Mutating a minibinder against a group-specific protein from Bacillales

Target sequence: MPNLSDYAPLLTRFNSILRQPTDLLIEDDPTNPENTVIKITFYFISGFYGETRLRVREWYDKNDNKIQYRYSWEKNCKKPGHISAWENEHHKVPHSVESAPHHHHHIPGEREKLQSNWTIRDLESVLTIVEEFIVSNKEYNSKLL

Starting minibinder: MLKLAVLDRDTGELLAVAILDESGPDVRAVDRMLAGRPRRGLRAKVYDSDDPDQVAEVERAAR

Structure prediction before any mutation:
């Protein structure tokens, strides 16, 4: 299980793009109680989409290996609008990509469209991307990475 | 300065506050103090204690 101290460098580094307290929650995985789920929500200052959030889910096994992740960047509203997501969750065959199970949902509003994700597989990488687009005030485009 | 507030998830009781310093021991002390507690019963907030709006958010959550 990751310690709270493991997140301190990230929270310090990215503080300048945060507008309200970051929520952190550690739970047991309800489908496999020996696993731990880390849930984080970052609330960002205004960028191209206005105020947005990053919903973080990381799954760890009993040996402290990260076995699953999902990072969802969304508009901060009652019905959140999808901006991008990065995950290693399995999808049905028609949505398979070469980097499977690792994939990226890069088209805002089109969550079901997948692209390969070879490199963007951890929280620091995702926060770096989010920061770049927030600071530049640009619409998200994975080709600009 | 950044701080970590740990709350009882059900009651909102503030259980611990630590300075979030990447080189400091306070976060490890919070991790040790909370060891053995049911993790399902806890939530945390990381906030900028120099920002009154963030402090107010944490205080509201701790009720």
């Amino acid at each position: 299980m990751p310690n709270l101290s493991d997140y301190a460098p990230l929270l310090t580094r990215f503080n300048s793009i945060l507008r309200q307290p970051t929520d952190l929650l550690i739970e047991d995985d309800p489908t496999n109680p020996e696993n731990t789920v880390i849930k984080i929500t970052f609330y960002f200052i205004s960028g191209f989409y206005g105020e947005t959030r990053l919903r973080v889910r990381e799954w760890y096994d009993k040996n402290d290996n990260k076995i699953q992740y999902r990072y969802s960047w969304e508009k901060n509203c009652k019905k959140p609008g999808h901006i991008s997501a990065w995950e290693n969750e399995h999808h049905k065959v028609p949505h398979s990509v070469e980097s499977a199970p690792h994939h990226h949902h890069h088209i805002p509003g089109e969550r079901e469209k997948l692209q390969s994700n070879w490199t963007i597989r951890d929280l620091e990488s995702v926060l770096t991307i989010v920061e770049e687009f927030i600071v530049s005030n640009k619409e998200y485009n994975s080709k600009l990475l | 300065m950044l701080k970590l507030a740990v709350l009882d998830r059900d009651t909102g009781e503030l259980l611990a506050v630590a300075i979030l310093d990447e080189s400091g021991p306070d976060v490890r002390a919070v991790d040790r103090m909370l060891a053995g507690r049911p993790r399902r019963g806890l939530r945390a907030k990381v906030y900028d204690s120099d920002d009154p709006d963030q402090v107010a958010e944490v205080e509201r959550a701790a009720r």

All structures and binding effects described here are computed predictions, not experimental observations.

1. How does predicted binding shift, if at all, with R28E? It doesn't shift appreciably. Position 28 lies in the binder's first helix, where neither arginine nor glutamate keeps a steady contact with the target. That probably explains why reversing the charge matters so little, and the starting design remains the baseline.

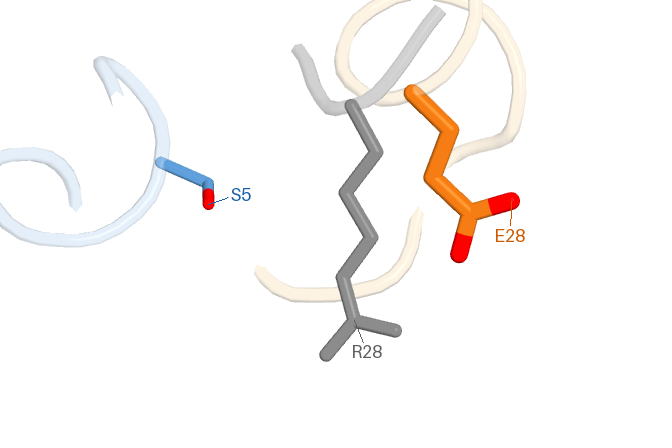
R28E is shown near the target's Ser5, with the old side chain in gray, the new one in orange and target residues in blue. Only one of the repeated predictions is pictured each time, with dashes for its possible hydrogen bonds; a bond that most other predictions lack is treated as absent in the text.

2. Does R39Y improve or worsen modelled binding? Neither; it looks neutral. From a binder loop, Arg39 rests against the target's Met1, Ile26 and Thr36, forms a salt bridge with Asp28 and hydrogen-bonds to Thr36. Tyrosine keeps only the packing on Met1 and Ile26, which suggests that this nonpolar contact matters more than the polar links. The baseline keeps Arg39.

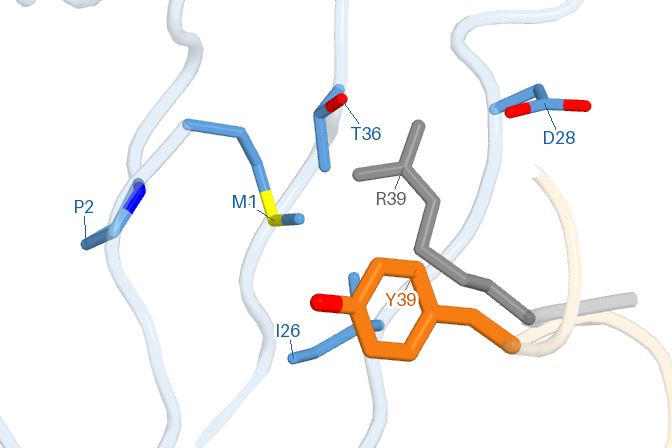
R39Y is shown with the target's Met1, Pro2, Ile26, Asp28 and Thr36.

3. Relative to the baseline, is the E57D variant predicted to be a tighter or a looser binder? Looser. Glu57, in the binder's second helix, lies against the target's Pro21, and so does the shorter aspartate, so the contacts don't explain the loss. Aspartate's weaker preference for helices may play a part. The mutation is dropped.

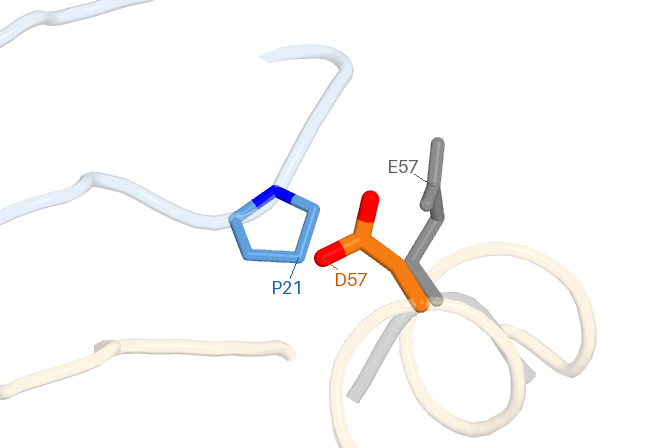
E57D is shown beside the target's Pro21.

4. What happens to computed binding when R39I and V46W are made together? It shifts downward. Isoleucine in the binder's loop retains the target's Met1 and Ile26 but gives up Asp28 and Thr36. In the binder's third strand, Val46 touches the target's Leu11 and makes a backbone hydrogen bond with Thr22; tryptophan preserves these and also reaches Tyr7 and Leu24. Broader contact is thus no guarantee of a better design, although the loss cannot be assigned to either mutation. Neither is kept.

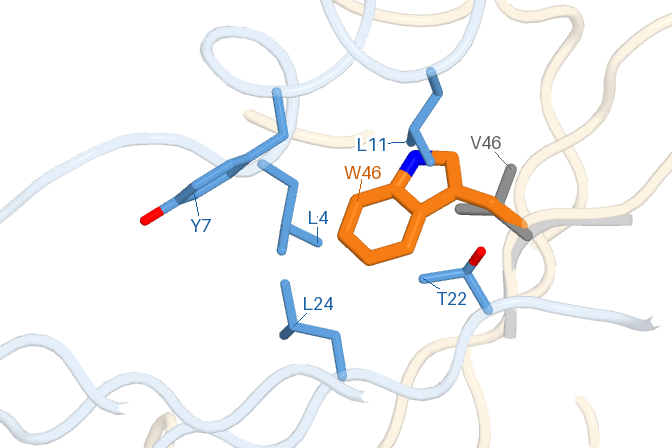
V46W is shown among the target's Leu4, Tyr7, Leu11, Thr22 and Leu24.

5. Is Y47I expected to help or hurt binding? Neither; it makes little difference. Tyr47, in the binder's third strand, sits against the target's Pro21, which isoleucine only grazes, and the binder's Glu57 and Val58 also leave that proline. New contacts may compensate: the binder's Leu2 and Val46 meet the target's Gln20, and its Leu42 forms a backbone hydrogen bond with the target's Ile26. Tyr47 stays.

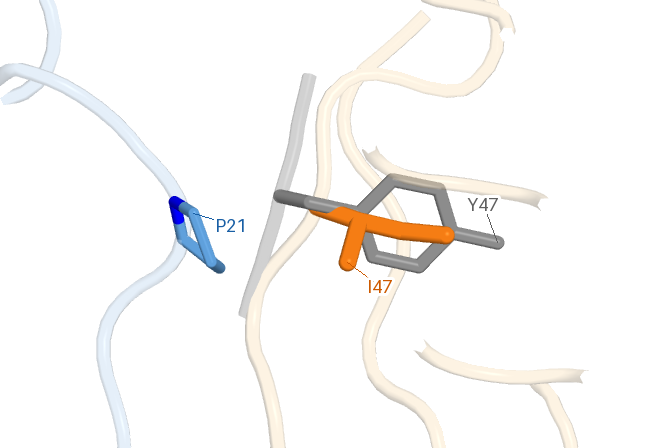
Y47I is shown next to the target's Pro21.

6. Does the V30L variant bind more tightly or more loosely in the model? Neither; predicted affinity roughly matches the baseline. Val30, in the binder's first helix, only brushes the target's Leu4, and leucine makes no lasting contact. The position seems too peripheral for the extra carbon to count, and the baseline is unchanged.

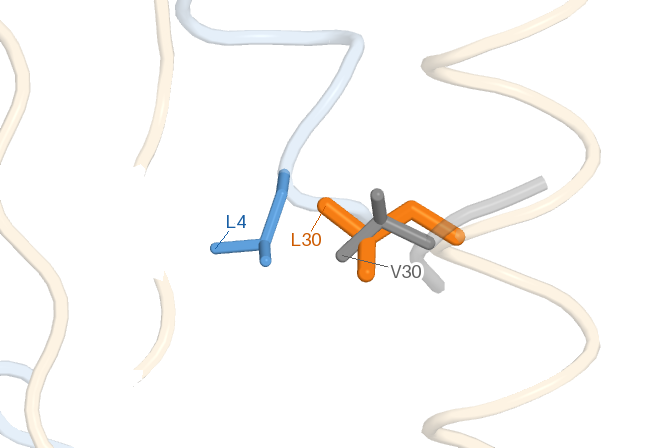
V30L is shown near the target's Leu4.

7. Which way, if any, does L20V move predicted binding? It moves upward. Leucine and valine at this binder loop position both nestle against Ala8 and Leu11 on a target helix. With valine, the binder's Glu22 gains a backbone hydrogen bond to the target's Thr12, its Arg28 meets Ser5, and its Gly41 pairs with the backbone of Ile26. The binder's Leu2, Arg9 and Val58 lose touch with the target's Thr12, Leu25 and Pro21, respectively. The smaller side chain may let the binder settle more favorably while still covering the nonpolar patch. This variant becomes the baseline.

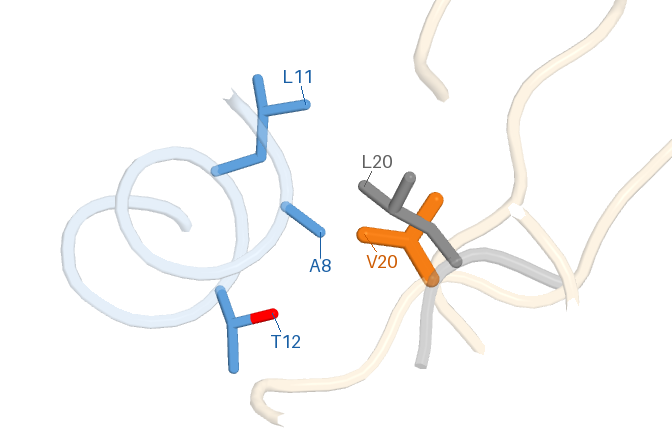
L20V is shown with the target's Ala8, Leu11 and Thr12.

8. Do L2F and R43Q together improve or worsen computed binding? They worsen it greatly. Leu2, in the binder's first strand, contacts the target's Leu11 and Asn15, whereas phenylalanine touches only Asn15. In the third strand, replacing Arg43 with glutamine keeps the packing on the target's Leu25 but removes a salt bridge with Asp23. The contacts gained in round 7 also disappear. A poorly fitting ring, the lost charge or both could be responsible, and the pair is discarded.

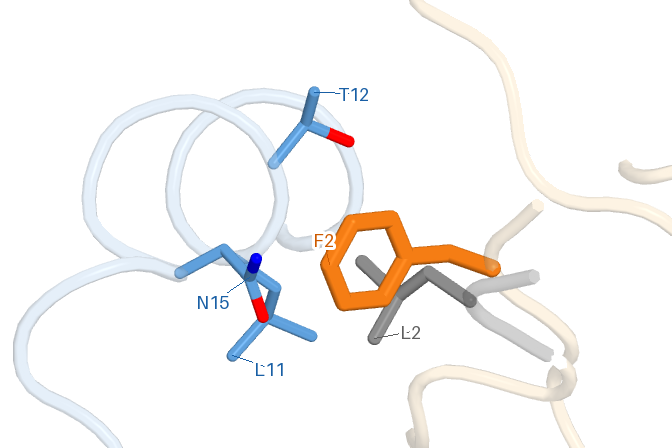
L2F is shown with the target's Leu11, Thr12 and Asn15.

9. With L2N and V20L, is the binder predicted to hold more tightly or more loosely than the baseline? Far more loosely. Asparagine at binder position 2 hydrogen-bonds to the target's Asn15 but gives up leucine's packing on Leu11 and Asn15. Leucine at position 20 still touches the target's Ala8 and Leu11, though it undoes the gain of round 7. The size of the drop hints that the new hydrogen bond is also a poor trade for nonpolar contact. The baseline keeps Leu2 and Val20.

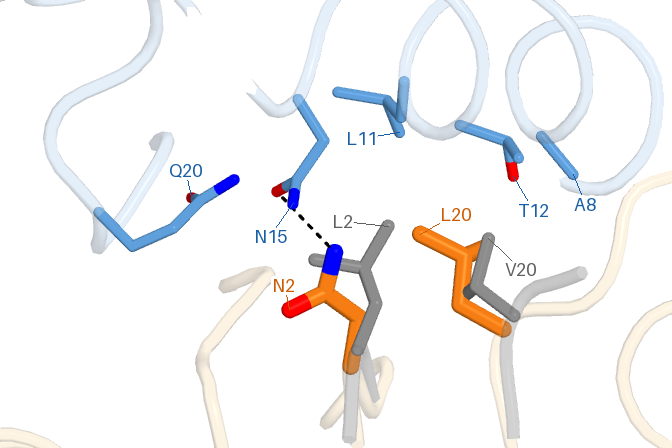
V20L and L2N are shown with the target's Ala8, Leu11, Thr12, Asn15 and Gln20.

10. How does modelled binding respond to D31N combined with R39L? It falls steeply. Asp31, in the binder's first helix, lies against the target's Asn3 and Leu4 and hydrogen-bonds to the backbone of Leu4 and Ser5, as well as to the Ser5 side chain. Asparagine manages only a glancing touch on Asn3. At binder position 39, where arginine in this baseline simply rests on the target's Met1 and Ile26, leucine keeps only Met1. This round cannot divide the loss between the mutations, and neither is retained.

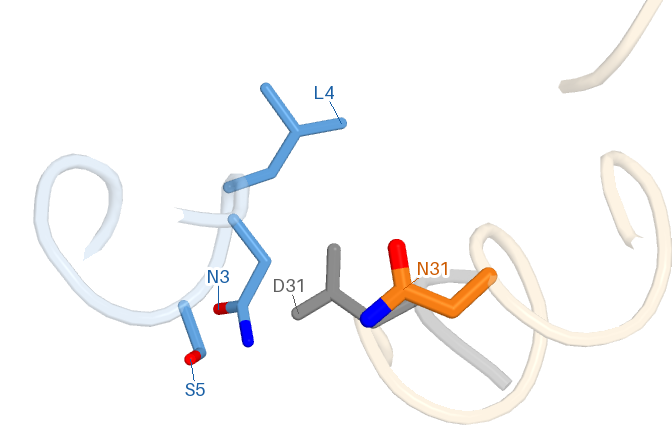
D31N is shown with the target's Asn3, Leu4 and Ser5.

11. Does R39L alone improve or worsen predicted binding? It worsens it, though less than the previous pair does. Leucine holds no steady target contact, and the binder's Gly41 and Leu42 lose their backbone hydrogen bonds to the target's Ile26. Since tyrosine is tolerated in round 2, the position may need enough reach to cover the target's Met1 and Ile26 more than it needs a charge. Arg39 stays.

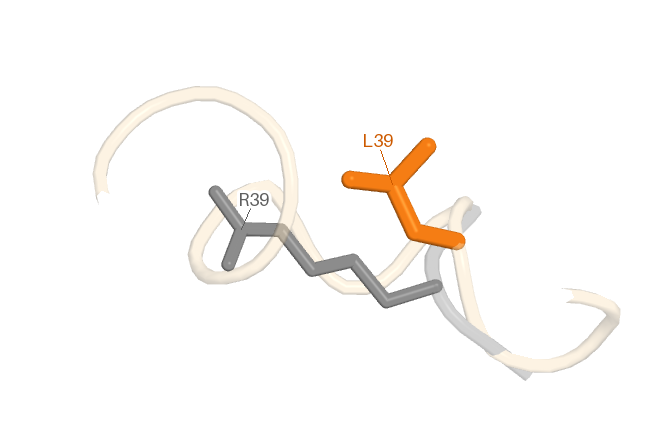
R39L is shown with the old binder laid onto the new pose and no target residue close enough to be drawn.

12. Is a variant carrying L2F and R39Y expected to be a tighter or a looser binder? Much looser. Phenylalanine at binder position 2 keeps leucine's contacts with the target's Leu11 and Asn15, while tyrosine at 39 touches Met1 but not Ile26. The binder's Val27 comes away from the target's Leu4 and Ser5, and its Glu22 loses the hydrogen bond to Thr12. Suspicion falls on L2F, which also appears in round 8, but R39Y looks neutral only on an earlier baseline, so the cause is uncertain. Both are set aside.

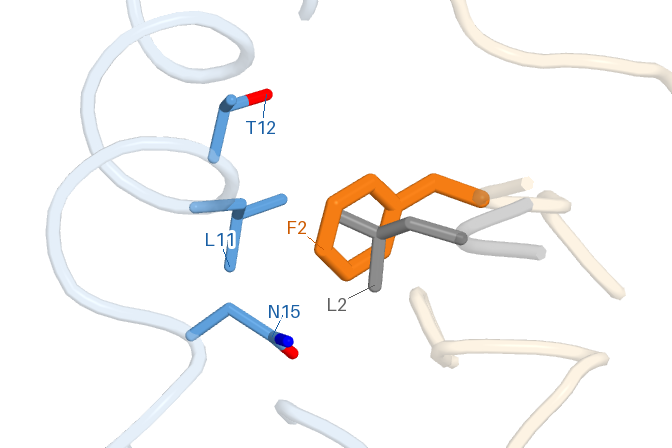
L2F is shown against the target's Leu11, Thr12 and Asn15.

13. Does predicted binding shift with E22P? It shifts downward. Glu22, in a binder loop, leans on the target's Thr12 and hydrogen-bonds to it through the backbone, whereas proline hardly reaches it. Proline has no backbone NH to donate and restricts the loop's shape, either of which could account for the loss. Glu22 is kept.

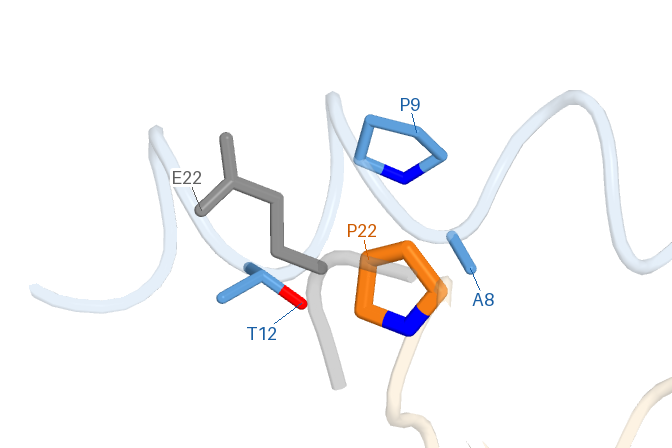
E22P is shown with the target's Ala8, Pro9 and Thr12.

14. Are K45L and E57Q together computed to improve or worsen binding? They improve it. Lys45, in the binder's third strand, forms a salt bridge with the target's Asp23, and leucine packs against that residue instead. Glutamine at 57, in the second helix, keeps glutamate's length and its contact with the target's Pro21. Elsewhere, the binder's Arg9, Glu22 and Arg40 gain contacts with the target's Leu25, Pro9 and Glu27, respectively. The Lys45 salt bridge appears dispensable, perhaps because the binder's Arg43 also pairs with Asp23. Neither mutation can be credited alone, and both enter the new baseline.

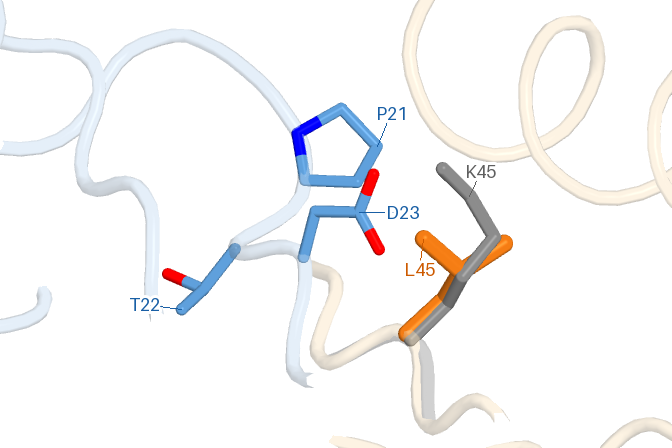
K45L is shown with the target's Pro21, Thr22 and Asp23.

15. Do R9A and S23N make for a tighter or a looser binder in the model? A far looser one. Arg9, in a binder loop, lies across the target's Leu25 and Glu27 and forms a salt bridge with the latter; alanine just skims Leu25. Binder loop position 23 has no steady target contact as serine or asparagine. The binder's Leu2, Leu4 and Val20 also lose contacts, with the target's Leu11, Leu4 and Ala8, respectively. Removing the arginine is the likelier cause, though it is not tested alone, and the baseline stands.

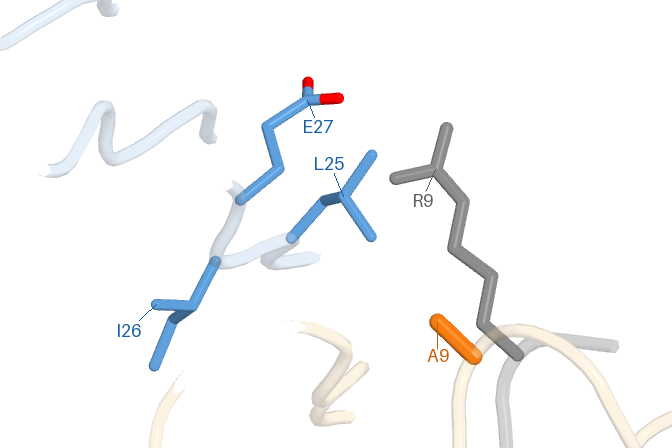
R9A is shown with the target's Leu25, Ile26 and Glu27.

16. How much, if at all, does R28I shift predicted binding? Hardly at all. In this baseline Arg28, in the binder's first helix, touches the target's Ser5, and isoleucine does the same, while the binder's Arg40 slips away from the target's Glu27. Together with round 1, this suggests that position 28 is largely indifferent to charge. Arg28 remains.

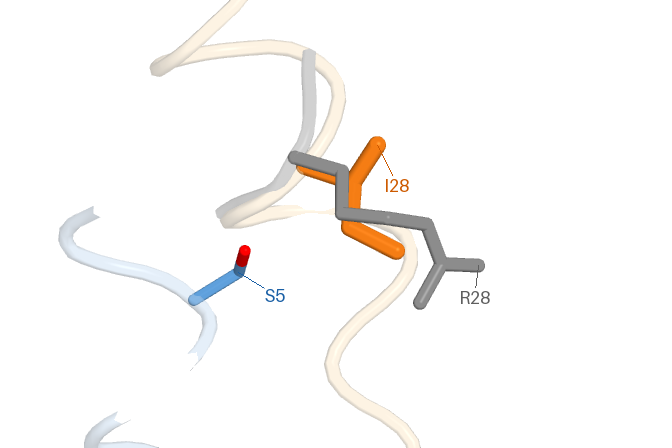
R28I is shown beside the target's Ser5.

17. Does D31N by itself improve or worsen modelled binding? It worsens it greatly. The binder's Asp31 hydrogen-bonds to the target's Leu4 and Ser5, but asparagine loses those bonds and touches Met1 instead. These target residues begin a helix, where exposed backbone NH groups suit a negatively charged acceptor. A neutral amide of similar size probably cannot cap the helix as well, which also fits round 10. Asp31 is retained.

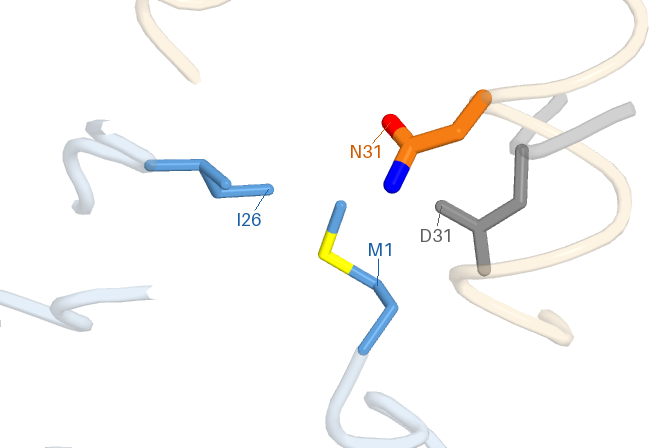
D31N is shown with the target's Met1 and Ile26, with the old binder laid onto the new pose.

The best design overall comes from round 14 and carries L20V, K45L and E57Q. It is predicted to bind far better than the starting design, with a confidently modelled interface.

Final minibinder: MLKLAVLDRDTGELLAVAIVDESGPDVRAVDRMLAGRPRRGLRALVYDSDDPDQVAQVERAAR

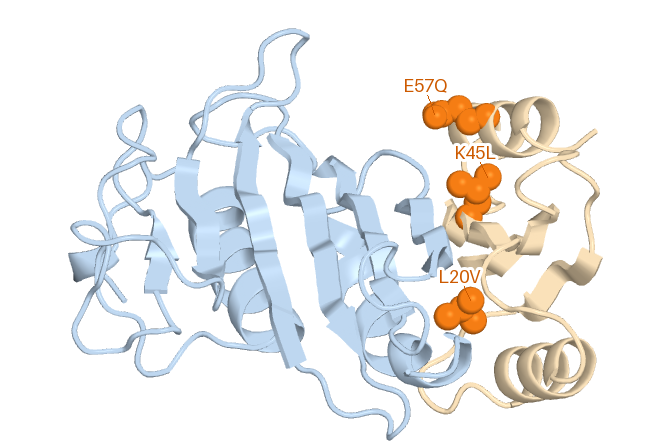
The whole final complex is shown with the target in pale blue, the binder in pale orange and the side chains that differ from the start as orange spheres.

What does this target want from a binder? Most clearly, the predictions favor aspartate at binder position 31, capping the target helix at Leu4 and Ser5. Along that helix, by the target's Ala8, Leu11 and Asn15, they favor modest aliphatic side chains: valine over leucine at binder position 20 and, on evidence from paired mutations only, leucine at 2 and valine at 46.

The binder's Leu42, Ala44 and Val46 pair through their backbones with the target's strand at Ile26, Leu24 and Thr22. Around this pairing, the predictions favor a long side chain at binder position 39 to reach the target's Met1 and Ile26 and, less certainly, arginines at 9 and 43 facing the target's Glu27 and Asp23. Leucine at binder position 45 and glutamine at 57 are favored as a pair, with Gln57 joining Tyr47, Gln54 and Val58 around the target's Pro21. Binder positions 28, 30 and 47 tolerate the replacements tried.

The predictions argue against asparagine at binder position 31, leucine at 39, proline at 22 and aspartate at 57. They also counsel caution with large aromatic rings at 2 and 46, a polar residue at 2, and removal of the arginine at 9 or 43.